# Fitting a Helical Minibinder to a Toprim Surface: Grease, Charge and One Tryptophan

## The problem this site poses

The target is the Toprim domain of UPF0292 protein MA_4098 from *Methanosarcina acetivorans*. The surface in question is mixed. Greasy side chains (I4, I20, I47, L49, I78, with M15 and L18 on a nearby helix) sit close to charged ones: R10, R17 and R54 on one side of the ledger, E45, D51, D53, D57 and E75 on the other. Among them is W52, a large aromatic residue on a loop. A binder has to cover the grease without stranding the charges.

All the structures and binding outcomes described here come from computation; none has been measured in a laboratory.

Target sequence: GAVIIVEGKRDILSMKRLGIDGNFELATRHSLFNFSERIAKLGCEVIILTDWDRRGDILATKLSEYFGNFGIKPELQIRNKL

The starting binder is a small helical protein of 68 residues.

Starting binder sequence: MLSPKEIELLKEFMDKLPEIKKRLKPEQFNDFLKIFSRQIEKMPKEKGPEELFKRMVDFASKILKLIN

Predicted structure:
């Protein structure tokens, strides 16, 4: 399955209410590199669903950079096909 | 007035919406729409309609993938 990265426990509850179950991970503001490394080692598809505010955008950008460094192509997982 | 790219993105989003609605219970579809509304409110307005529609398509695509 996929690893789903969100910012908070309320986001997890929201996704579960939609019937989405899976490997949820909370993005930490500290040690994002270590967090990304751990997630990358799981060998799963990664889906980033951070909030659309400035903080969420910064997290998404940094996570995408780190996953790219680990050989994961985040733009394929979060990019619009158009 | 929407650009051709903005129209294309909006149509792509509108194409995905019925599929999501079909797979969700009515209460779940309401929850899905509330998530959209919350994120739109958080988005900085200066980013404009093209960025908004890109995010709408991206989020809808991810949700559709995850709900089977």
């Amino acid at each position: 399955g996929a690893v789903i990265i969100v910012e908070g426990k309320r986001d997890i509850l929201s996704m579960k209410r939609l019937g989405i179950d899976g490997n949820f991970e909370l993005a930490t503001r500290h040690s994002l590199f270590n967090f990304s490394e751990r997630i990358a080692k799981l060998g799963c598809e990664v889906i980033i669903l951070t909030d659309w505010d400035r903080r969420g955008d910064i997290l998404a950008t940094k996570l995408s950079e780190y996953f790219g460094n680990f050989g994961i192509k985040p733009e394929l997982q979060i990019r619009n096909k158009l | 007035m929407l650009s051709p790219k903005e129209i294309e993105l909006l149509k792509e989003f509108m194409d995905k919406l019925p599929e999501i609605k079909k797979r969700l219970k009515p209460e779940q579809f309401n929850d899905f729409l509330k998530i959209f509304s919350r994120q739109i409110e958080k988005m900085p307005k200066e980013k404009g309609p093209e960025e908004l529609f890109k995010r709408m398509v991206d989020f809808a695509s991810k949700i559709l993938k995850l709900i089977n």

In its modelled complex, binder helix 2 runs past the target's S14–L18 helix and reaches the D51–D53 loop. Binder helix 3 covers the strands around I47 and also touches W52. Each candidate below carries two edits to the current lead, so a result belongs to the pair unless another candidate separates them.

## The W52 loop and the I4–I20–I47 patch

**Is Q39M/R55W expected to be affinity-enhancing or affinity-reducing?**

Result: Expected to be reducing, by a large margin, so the current lead stays as it was. In the lead, binder Q39 on helix 2 hydrogen-bonds to target D51 and to the backbone of W52, and rests against both residues. Binder R55 on helix 3 lies against W52, hydrogen-bonds to its backbone and forms a salt bridge with D57. The model finds no clear placement for the edited pair. A likely reason is that methionine and tryptophan cannot replace the lost polar and charged partnerships.

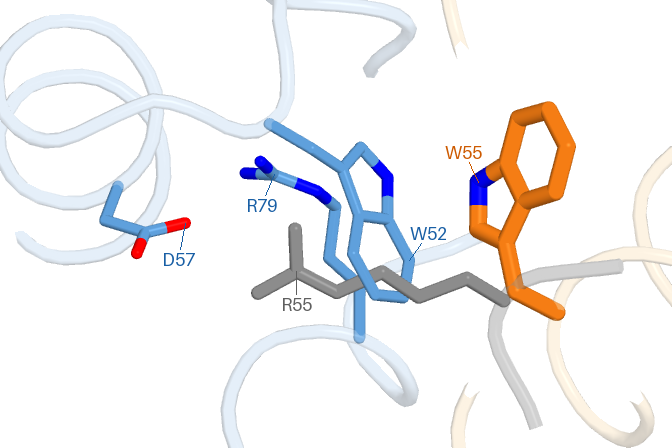
Close-up of R55W, with the old side chain in gray, the new one in orange, and target residues W52, D57 and R79 in blue. Only one of the repeated predictions is pictured each time, with dashes for its possible hydrogen bonds; the description keeps to bonds found in a majority of the models.

**In which direction does F32L/L66Y push binding?**

Result: Downward in the prediction, and far down; the lead is unchanged. Binder F32, on helix 2, only grazes target L18. Binder L66, near the end of helix 3, is more deeply involved, nestling against I4, I20 and I47. No reliable new contacts can be read for either replacement. Tyrosine is bulkier than leucine and carries a polar hydroxyl, which may suit this greasy patch poorly, but the pair does not show which edit does the damage.

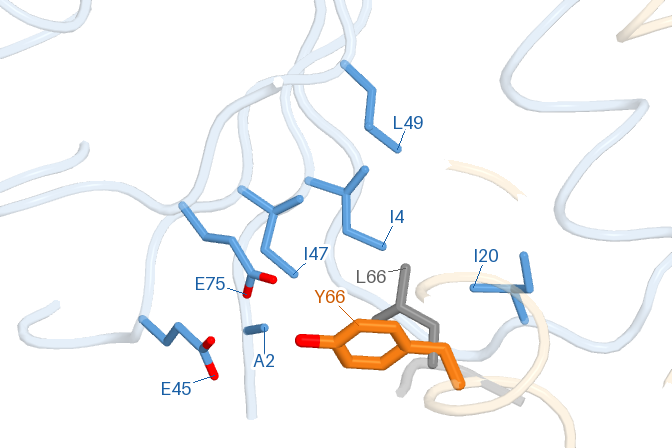
Close-up of L66Y, with target residues A2, I4, I20, E45, I47, L49 and E75.

**Does Q39N/M43Y make the binder–target association less stable?**

Result: Yes, the association is predicted to become less stable, by a clear amount, and the lead is kept. Asparagine at binder position 39 still hydrogen-bonds to the W52 backbone and touches W52, but it loses D51. Binder M43, in the loop after helix 2, rests on W52 in the lead; tyrosine there makes only marginal contact. New salt bridges from binder R38 to D11 and K47 to D57 do not rescue the candidate. Asparagine's shorter side chain may be why D51 is lost.

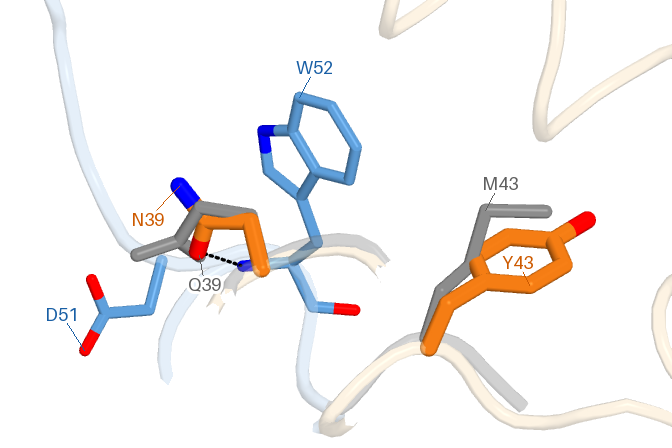
Close-up of Q39N and M43Y, with target residues D51 and W52.

**Is K42R/R55A expected to be affinity-enhancing or affinity-reducing?**

Result: Expected to be reducing, plainly though not drastically; the lead holds. Binder K42, at the end of helix 2, pairs with target D51 and lies against D53. Arginine keeps the D51 salt bridge and adds one to D53, but also comes near R10, a like charge. Alanine at binder position 55 still touches W52 while giving up the backbone hydrogen bond and the D57 salt bridge. Losing that charged pairing is a plausible cause, though the two edits are not separated.

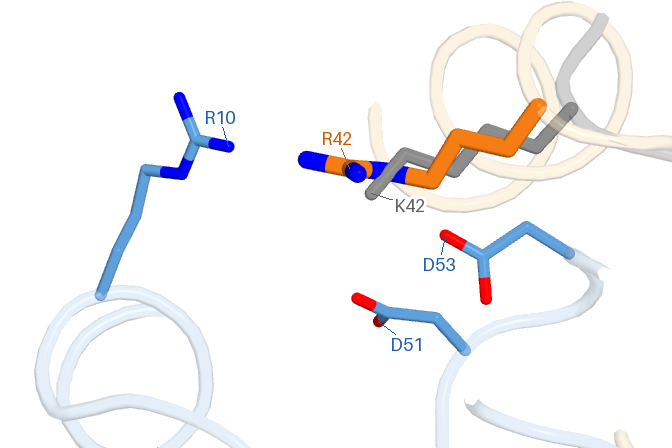
Close-up of K42R, with target residues R10, D51 and D53.

## The R17 end of the helix and the I47–I78 surface

**In which direction does D31E/F32N push binding?**

Result: Downward, strongly, according to the model, so nothing is carried forward. Binder D31, on helix 2, makes a salt bridge with target R17, and glutamate would keep the negative charge. Its neighbor F32 barely meets L18, and asparagine swaps an aromatic ring for a small polar group. The edited complex has no dependable placement, so the contacts cannot explain the drop. Since D31E conserves charge, F32N is the more natural suspect, but that is only an inference.

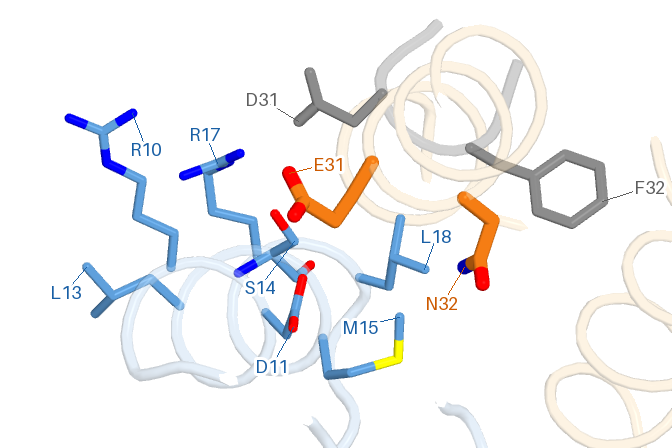
Close-up of D31E and F32N, laid onto the earlier design's pose, with target residues R10, D11, L13, S14, M15, R17 and L18.

**Does I40S/K62I make the binder–target association less stable?**

Result: No, stability is predicted to be about the same, and the current lead remains. Binder I40, on helix 2, hardly meets W52, and serine does no more. Binder K62, in the middle of helix 3, lies over I47, L49 and I78 and hydrogen-bonds to the backbone of I48. Isoleucine gives up that hydrogen bond and I78 but keeps I47 and L49 and picks up E75. Its greasy side chain probably suits I47 and L49 well enough to offset some of the loss.

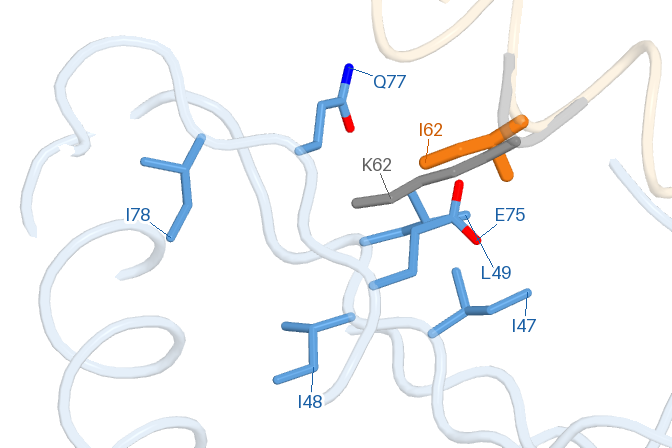
Close-up of K62I, with target residues I47, I48, L49, E75, Q77 and I78.

## Back at D51 and the greasy patch

**Is Q39E/L52D expected to be affinity-enhancing or affinity-reducing?**

Result: Expected to be reducing, by a large margin; the lead is untouched. Binder Q39 is neutral and sits beside target D51, so glutamate would bring one negative charge toward another. Binder L52, at the start of helix 3, makes only slight contact with W52, and aspartate makes that position charged as well. The model gives no trustworthy arrangement of the new side chains. Repulsion between E39 and D51 is a reasonable guess, with L52D as a possible contributor.

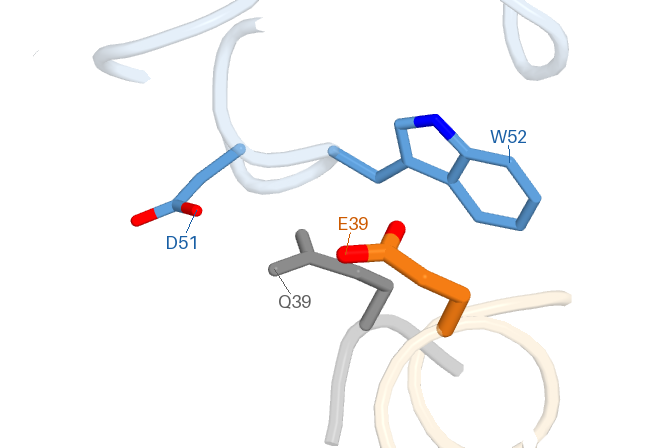
Close-up of Q39E, with target residues D51 and W52.

**In which direction does Q39L/L66I push binding?**

Result: Downward, by a large predicted step, and the lead stands. Here the modelled contacts are readable. Leucine at binder position 39 still touches W52 but loses D51 and both hydrogen bonds. Isoleucine at binder position 66 keeps I4, I20 and I47, all the neighbors leucine had. Nearby, K42 drifts away from D53 and toward R10. The lost polar contacts at position 39 are the likelier cause, though a subtle misfit of I66 cannot be excluded.

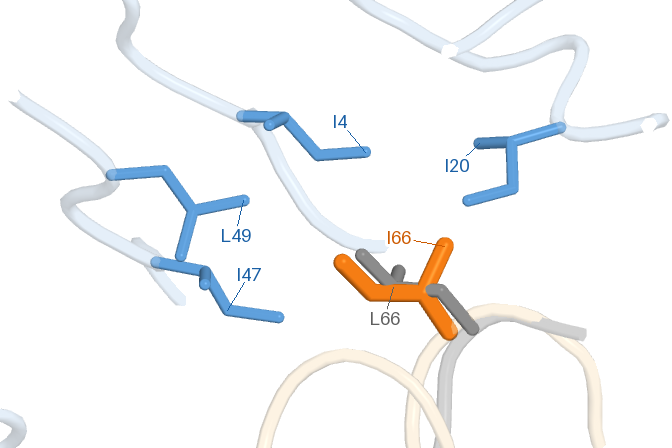
Close-up of L66I, with target residues I4, I20, I47 and L49.

## The S14–L18 helix

**Does Q28K/I35L make the binder–target association less stable?**

Result: Yes, much less stable in the prediction, so the lead is retained. Binder Q28, early in helix 2, hydrogen-bonds to the backbone of target R17 and touches L18; lysine keeps both contacts. Binder I35, farther along the same helix, sits against S14 and L18, whereas leucine meets S14 and M15 instead. Lysine does bring a positive charge close to R17, which may be unfavorable. Even so, the contacts alone do not account for so large a drop.

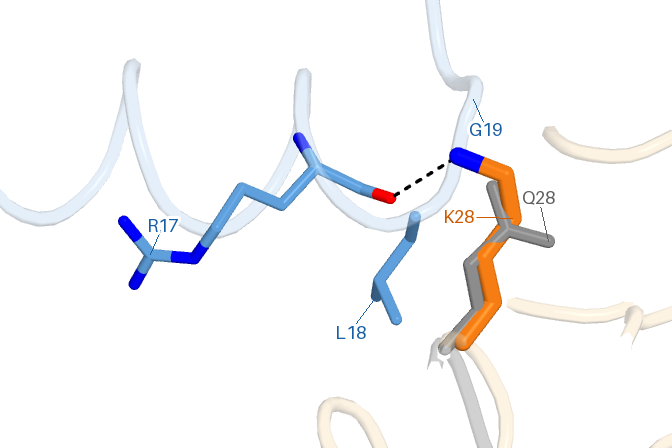
Close-up of Q28K, with target residues R17, L18 and G19.

**Is E8W/D31K expected to be affinity-enhancing or affinity-reducing?**

Result: Expected to be reducing, and heavily; the lead does not change. Binder E8, on helix 1, has no lasting contact with the target, and neither does the tryptophan that replaces it. At binder position 31, the edit reverses the charge: aspartate's salt bridge with R17 gives way to a lysine close to that same arginine, with some contact to L18. Two positive charges facing each other offer a simple explanation, although E8W could also affect the binder itself.

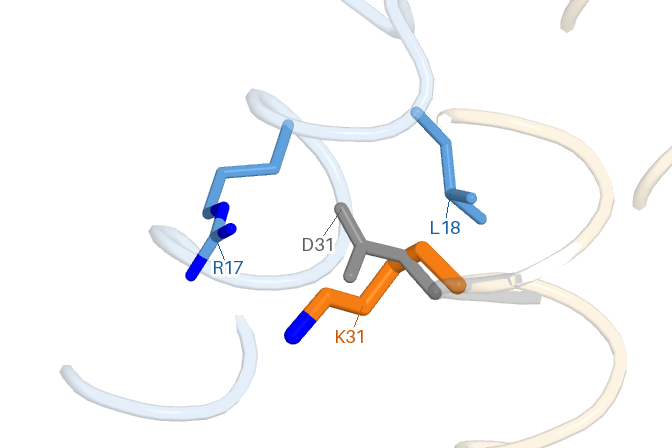
Close-up of D31K, with target residues R17 and L18.

**In which direction does I35L/Q39T push binding?**

Result: Downward, far down by prediction, leaving the lead in place. Both positions lie on the target-facing side of binder helix 2. I35 fits against S14 and L18, while Q39 holds D51 and the W52 backbone. Threonine is shorter than glutamine and may not reach the same partners. No settled placement emerges for either new side chain, so that remains a guess, and I35L may share the blame.

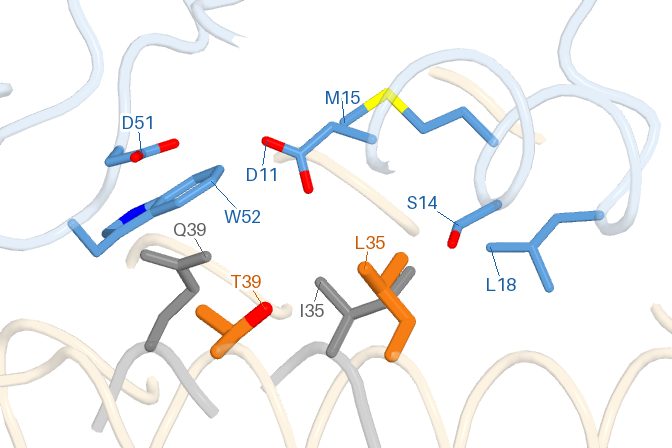
Close-up of I35L and Q39T, with target residues D11, S14, M15, L18, D51 and W52.

**Does Q28W/K62W make the binder–target association less stable?**

Result: Yes, it is expected to become far less stable, and the lead is kept. The edits put a tryptophan on each of the two contacting helices. Q28 gives up a polar side chain that meets the R17 backbone; K62 gives up one that covers I47, L49 and I78 and hydrogen-bonds to the I48 backbone. The model cannot place the result with confidence. Sheer bulk is the likeliest problem, but the pair does not tell the two sites apart.

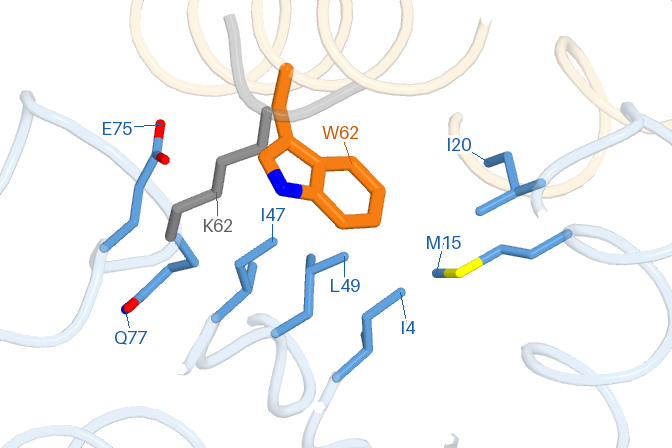
Close-up of K62W, with target residues I4, M15, I20, I47, L49, E75 and Q77.

## Binder positions facing away, and the D51–D53 loop

**Is I7S/E41A expected to be affinity-enhancing or affinity-reducing?**

Result: Expected to be enhancing, by a clear amount, so this candidate becomes the current lead. Neither binder I7, on helix 1, nor binder E41, on helix 2, has a stable contact with the target, before or after the edit. Any benefit must therefore be indirect. In the new model, P44 in the loop after helix 2 rests against target R54, and E46 forms a salt bridge with it. That new charge pairing may help, but the contacts do not show how the edits bring it about.

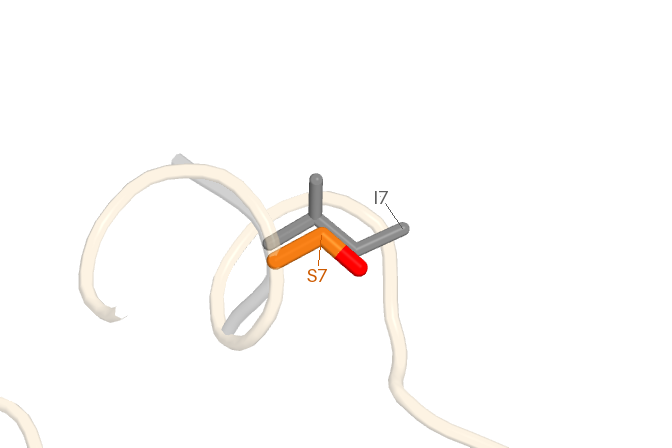
Close-up of I7S, where no target residue is close enough to be drawn.

**In which direction does K42P/R55S push binding?**

Result: Downward, by a large predicted amount; the new lead, with S7 and A41, stays. Proline at binder position 42 removes the positive charge that pairs with D51, and it is a poor fit within most helices. Serine at binder position 55 cannot form R55's salt bridge with D57. With no clear pose to examine, the simplest inference is that two positive charges are lost beside an acidic stretch of the target.

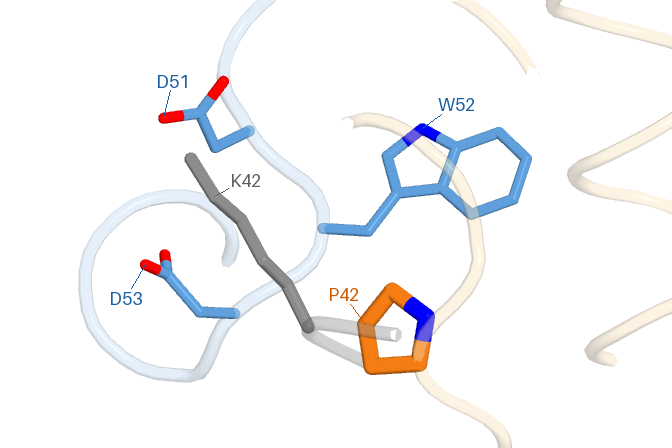
Close-up of K42P, laid onto the earlier design's pose, with target residues D51, W52 and D53.

## R17, the I47 strand and its neighbors

**Does D31E/P44R make the binder–target association less stable?**

Result: No, stability is predicted to be about the same, and the lead is not replaced. Glutamate at binder position 31 keeps the salt bridge with R17 and also touches L18. Arginine at binder position 44 still lies against R54 and gains a salt bridge with D57. Against that, Q28 loses its hydrogen bond to the R17 backbone and I35 loses L18. Gains and losses may simply cancel. The negative charge at position 31 is preserved, which fits the mild outcome.

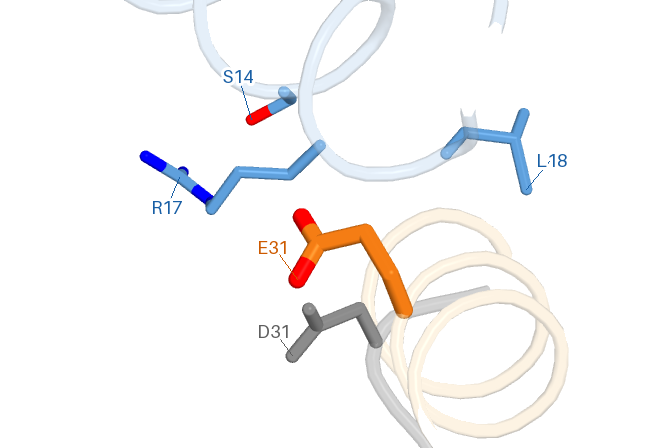
Close-up of D31E, with target residues S14, R17 and L18.

**Is D31N/K62F expected to be affinity-enhancing or affinity-reducing?**

Result: Expected to be reducing, plainly, so the lead continues. Asparagine is close to aspartate in size but neutral, and its contact with R17 and L18 is slight; the salt bridge is gone. Phenylalanine at binder position 62 covers I4, I47 and L49 but gives up the hydrogen bonds to the backbones of I48 and E75. Around it, I63 loses M15, and L66 loses I4 and I47. The missing charge at position 31 is one likely cause, and crowding by the ring is another.

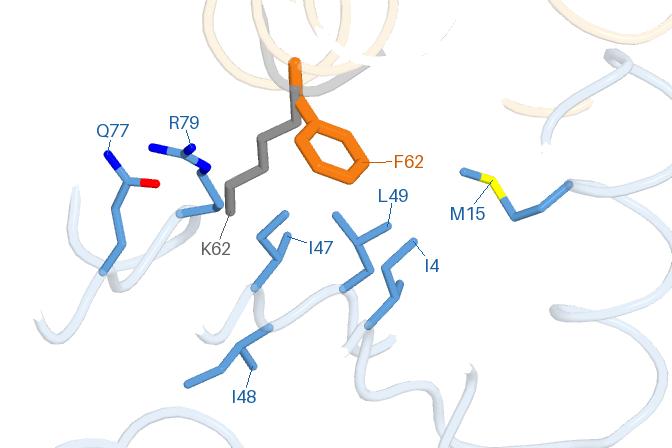
Close-up of K62F, with target residues I4, M15, I47, I48, L49, Q77 and R79.

**In which direction does K42A/L66Y push binding?**

Result: Downward, steeply, in the model's estimate; the lead survives. Alanine at binder position 42 still touches D53 but cannot form the salt bridge with D51. Tyrosine at binder position 66 keeps I20 and I47 but loses I4, and the neighboring I63 and I67 lose M15 and I20. A new salt bridge from binder K47 to D57 does not make up for this. Lost charge at one end and a poorer greasy fit at the other both look plausible.

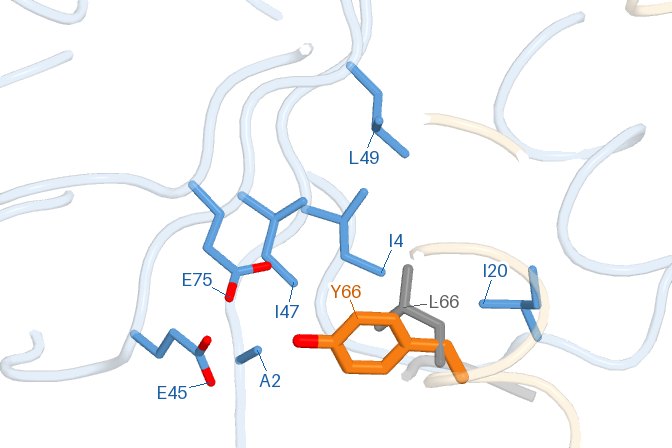
Close-up of L66Y, with target residues A2, I4, I20, E45, I47, L49 and E75.

## D57 and the L76–I78 edge

**Does R55K/D58E make the binder–target association less stable?**

Result: No, the association is predicted to become clearly more stable, and this candidate becomes the current lead. Lysine at binder position 55 keeps the contact with W52 and the salt bridge with D57, losing only arginine's hydrogen bond to the W52 backbone. Binder D58, also on helix 3, barely meets L76 and Q77; glutamate there lies against Q77 and I78 and hydrogen-bonds to the I78 backbone. Glutamate's extra length probably helps it reach this edge. The edits arrive together, so the gain cannot be divided between them.

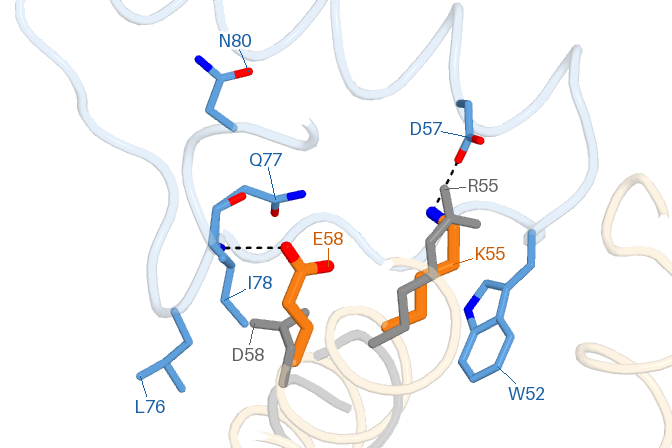
Close-up of R55K and D58E, with target residues W52, D57, L76, Q77, I78 and N80.

**Is Q39K/I63K expected to be affinity-enhancing or affinity-reducing?**

Result: Expected to be reducing, by a large margin, so the lead remains. Lysine at binder position 39 might seem suited to D51, but it replaces a glutamine that also serves the W52 backbone. Binder I63, on helix 3, rests against target M15, and lysine puts a charge in that greasy contact. The model offers no firm placement. Burying a charge near M15 is a sensible suspect, but Q39K is not cleared.

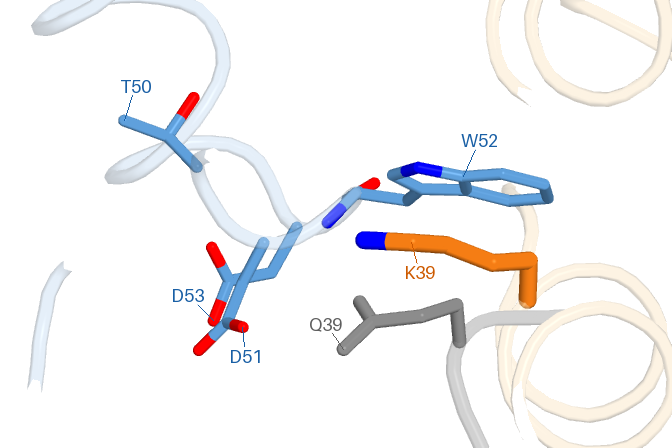
Close-up of Q39K, laid onto the earlier design's pose, with target residues T50, D51, W52 and D53.

## The final design

The overall best candidate is the one carrying I7S, E41A, R55K and D58E. It is predicted to bind far better than the starting design, and its modelled interface is well defined.

Final binder sequence: MLSPKESELLKEFMDKLPEIKKRLKPEQFNDFLKIFSRQIAKMPKEKGPEELFKKMVEFASKILKLIN

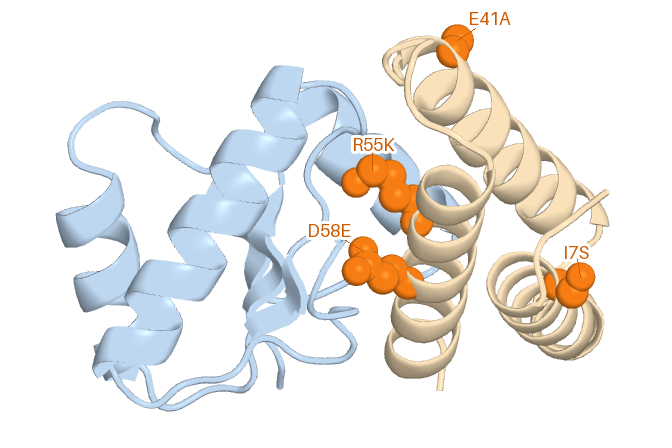
The whole final complex, with the target in pale blue, the binder in pale orange, and the side chains that differ from the start as orange spheres.

## What this target wants from a binder

The predictions favor a binder that treats this site as two greasy areas joined by a charged loop. At the loop, they favor glutamine at binder position 39, which serves both D51 and the W52 backbone. Every replacement tried there comes with a predicted loss, whether shorter, greasy or charged, though always alongside a second edit. Position 42 favors lysine facing D51; arginine, alanine and proline all appear in weaker candidates. Position 55 favors a positive charge for D57: lysine features in an improvement, while alanine, serine and tryptophan do not.

Near R17, the predictions favor a negative charge at position 31. Glutamate is tolerated in one pairing, while neutral asparagine and positive lysine accompany losses. Isoleucine at position 35 looks preferable to leucine, though the contacts do not fully say why.

On the greasy side, leucine at position 66 suits I4, I20 and I47, and tyrosine there is best avoided. Position 62 accepts lysine or isoleucine but seems to resist large aromatic rings. Position 63 probably wants to stay greasy against M15. At position 58, glutamate appears to use the I78 edge better than aspartate, with the caution that R55K came with it.

Finally, I7S/E41A is a reminder that positions without target contact can still matter to a prediction, even when the contacts cannot explain how.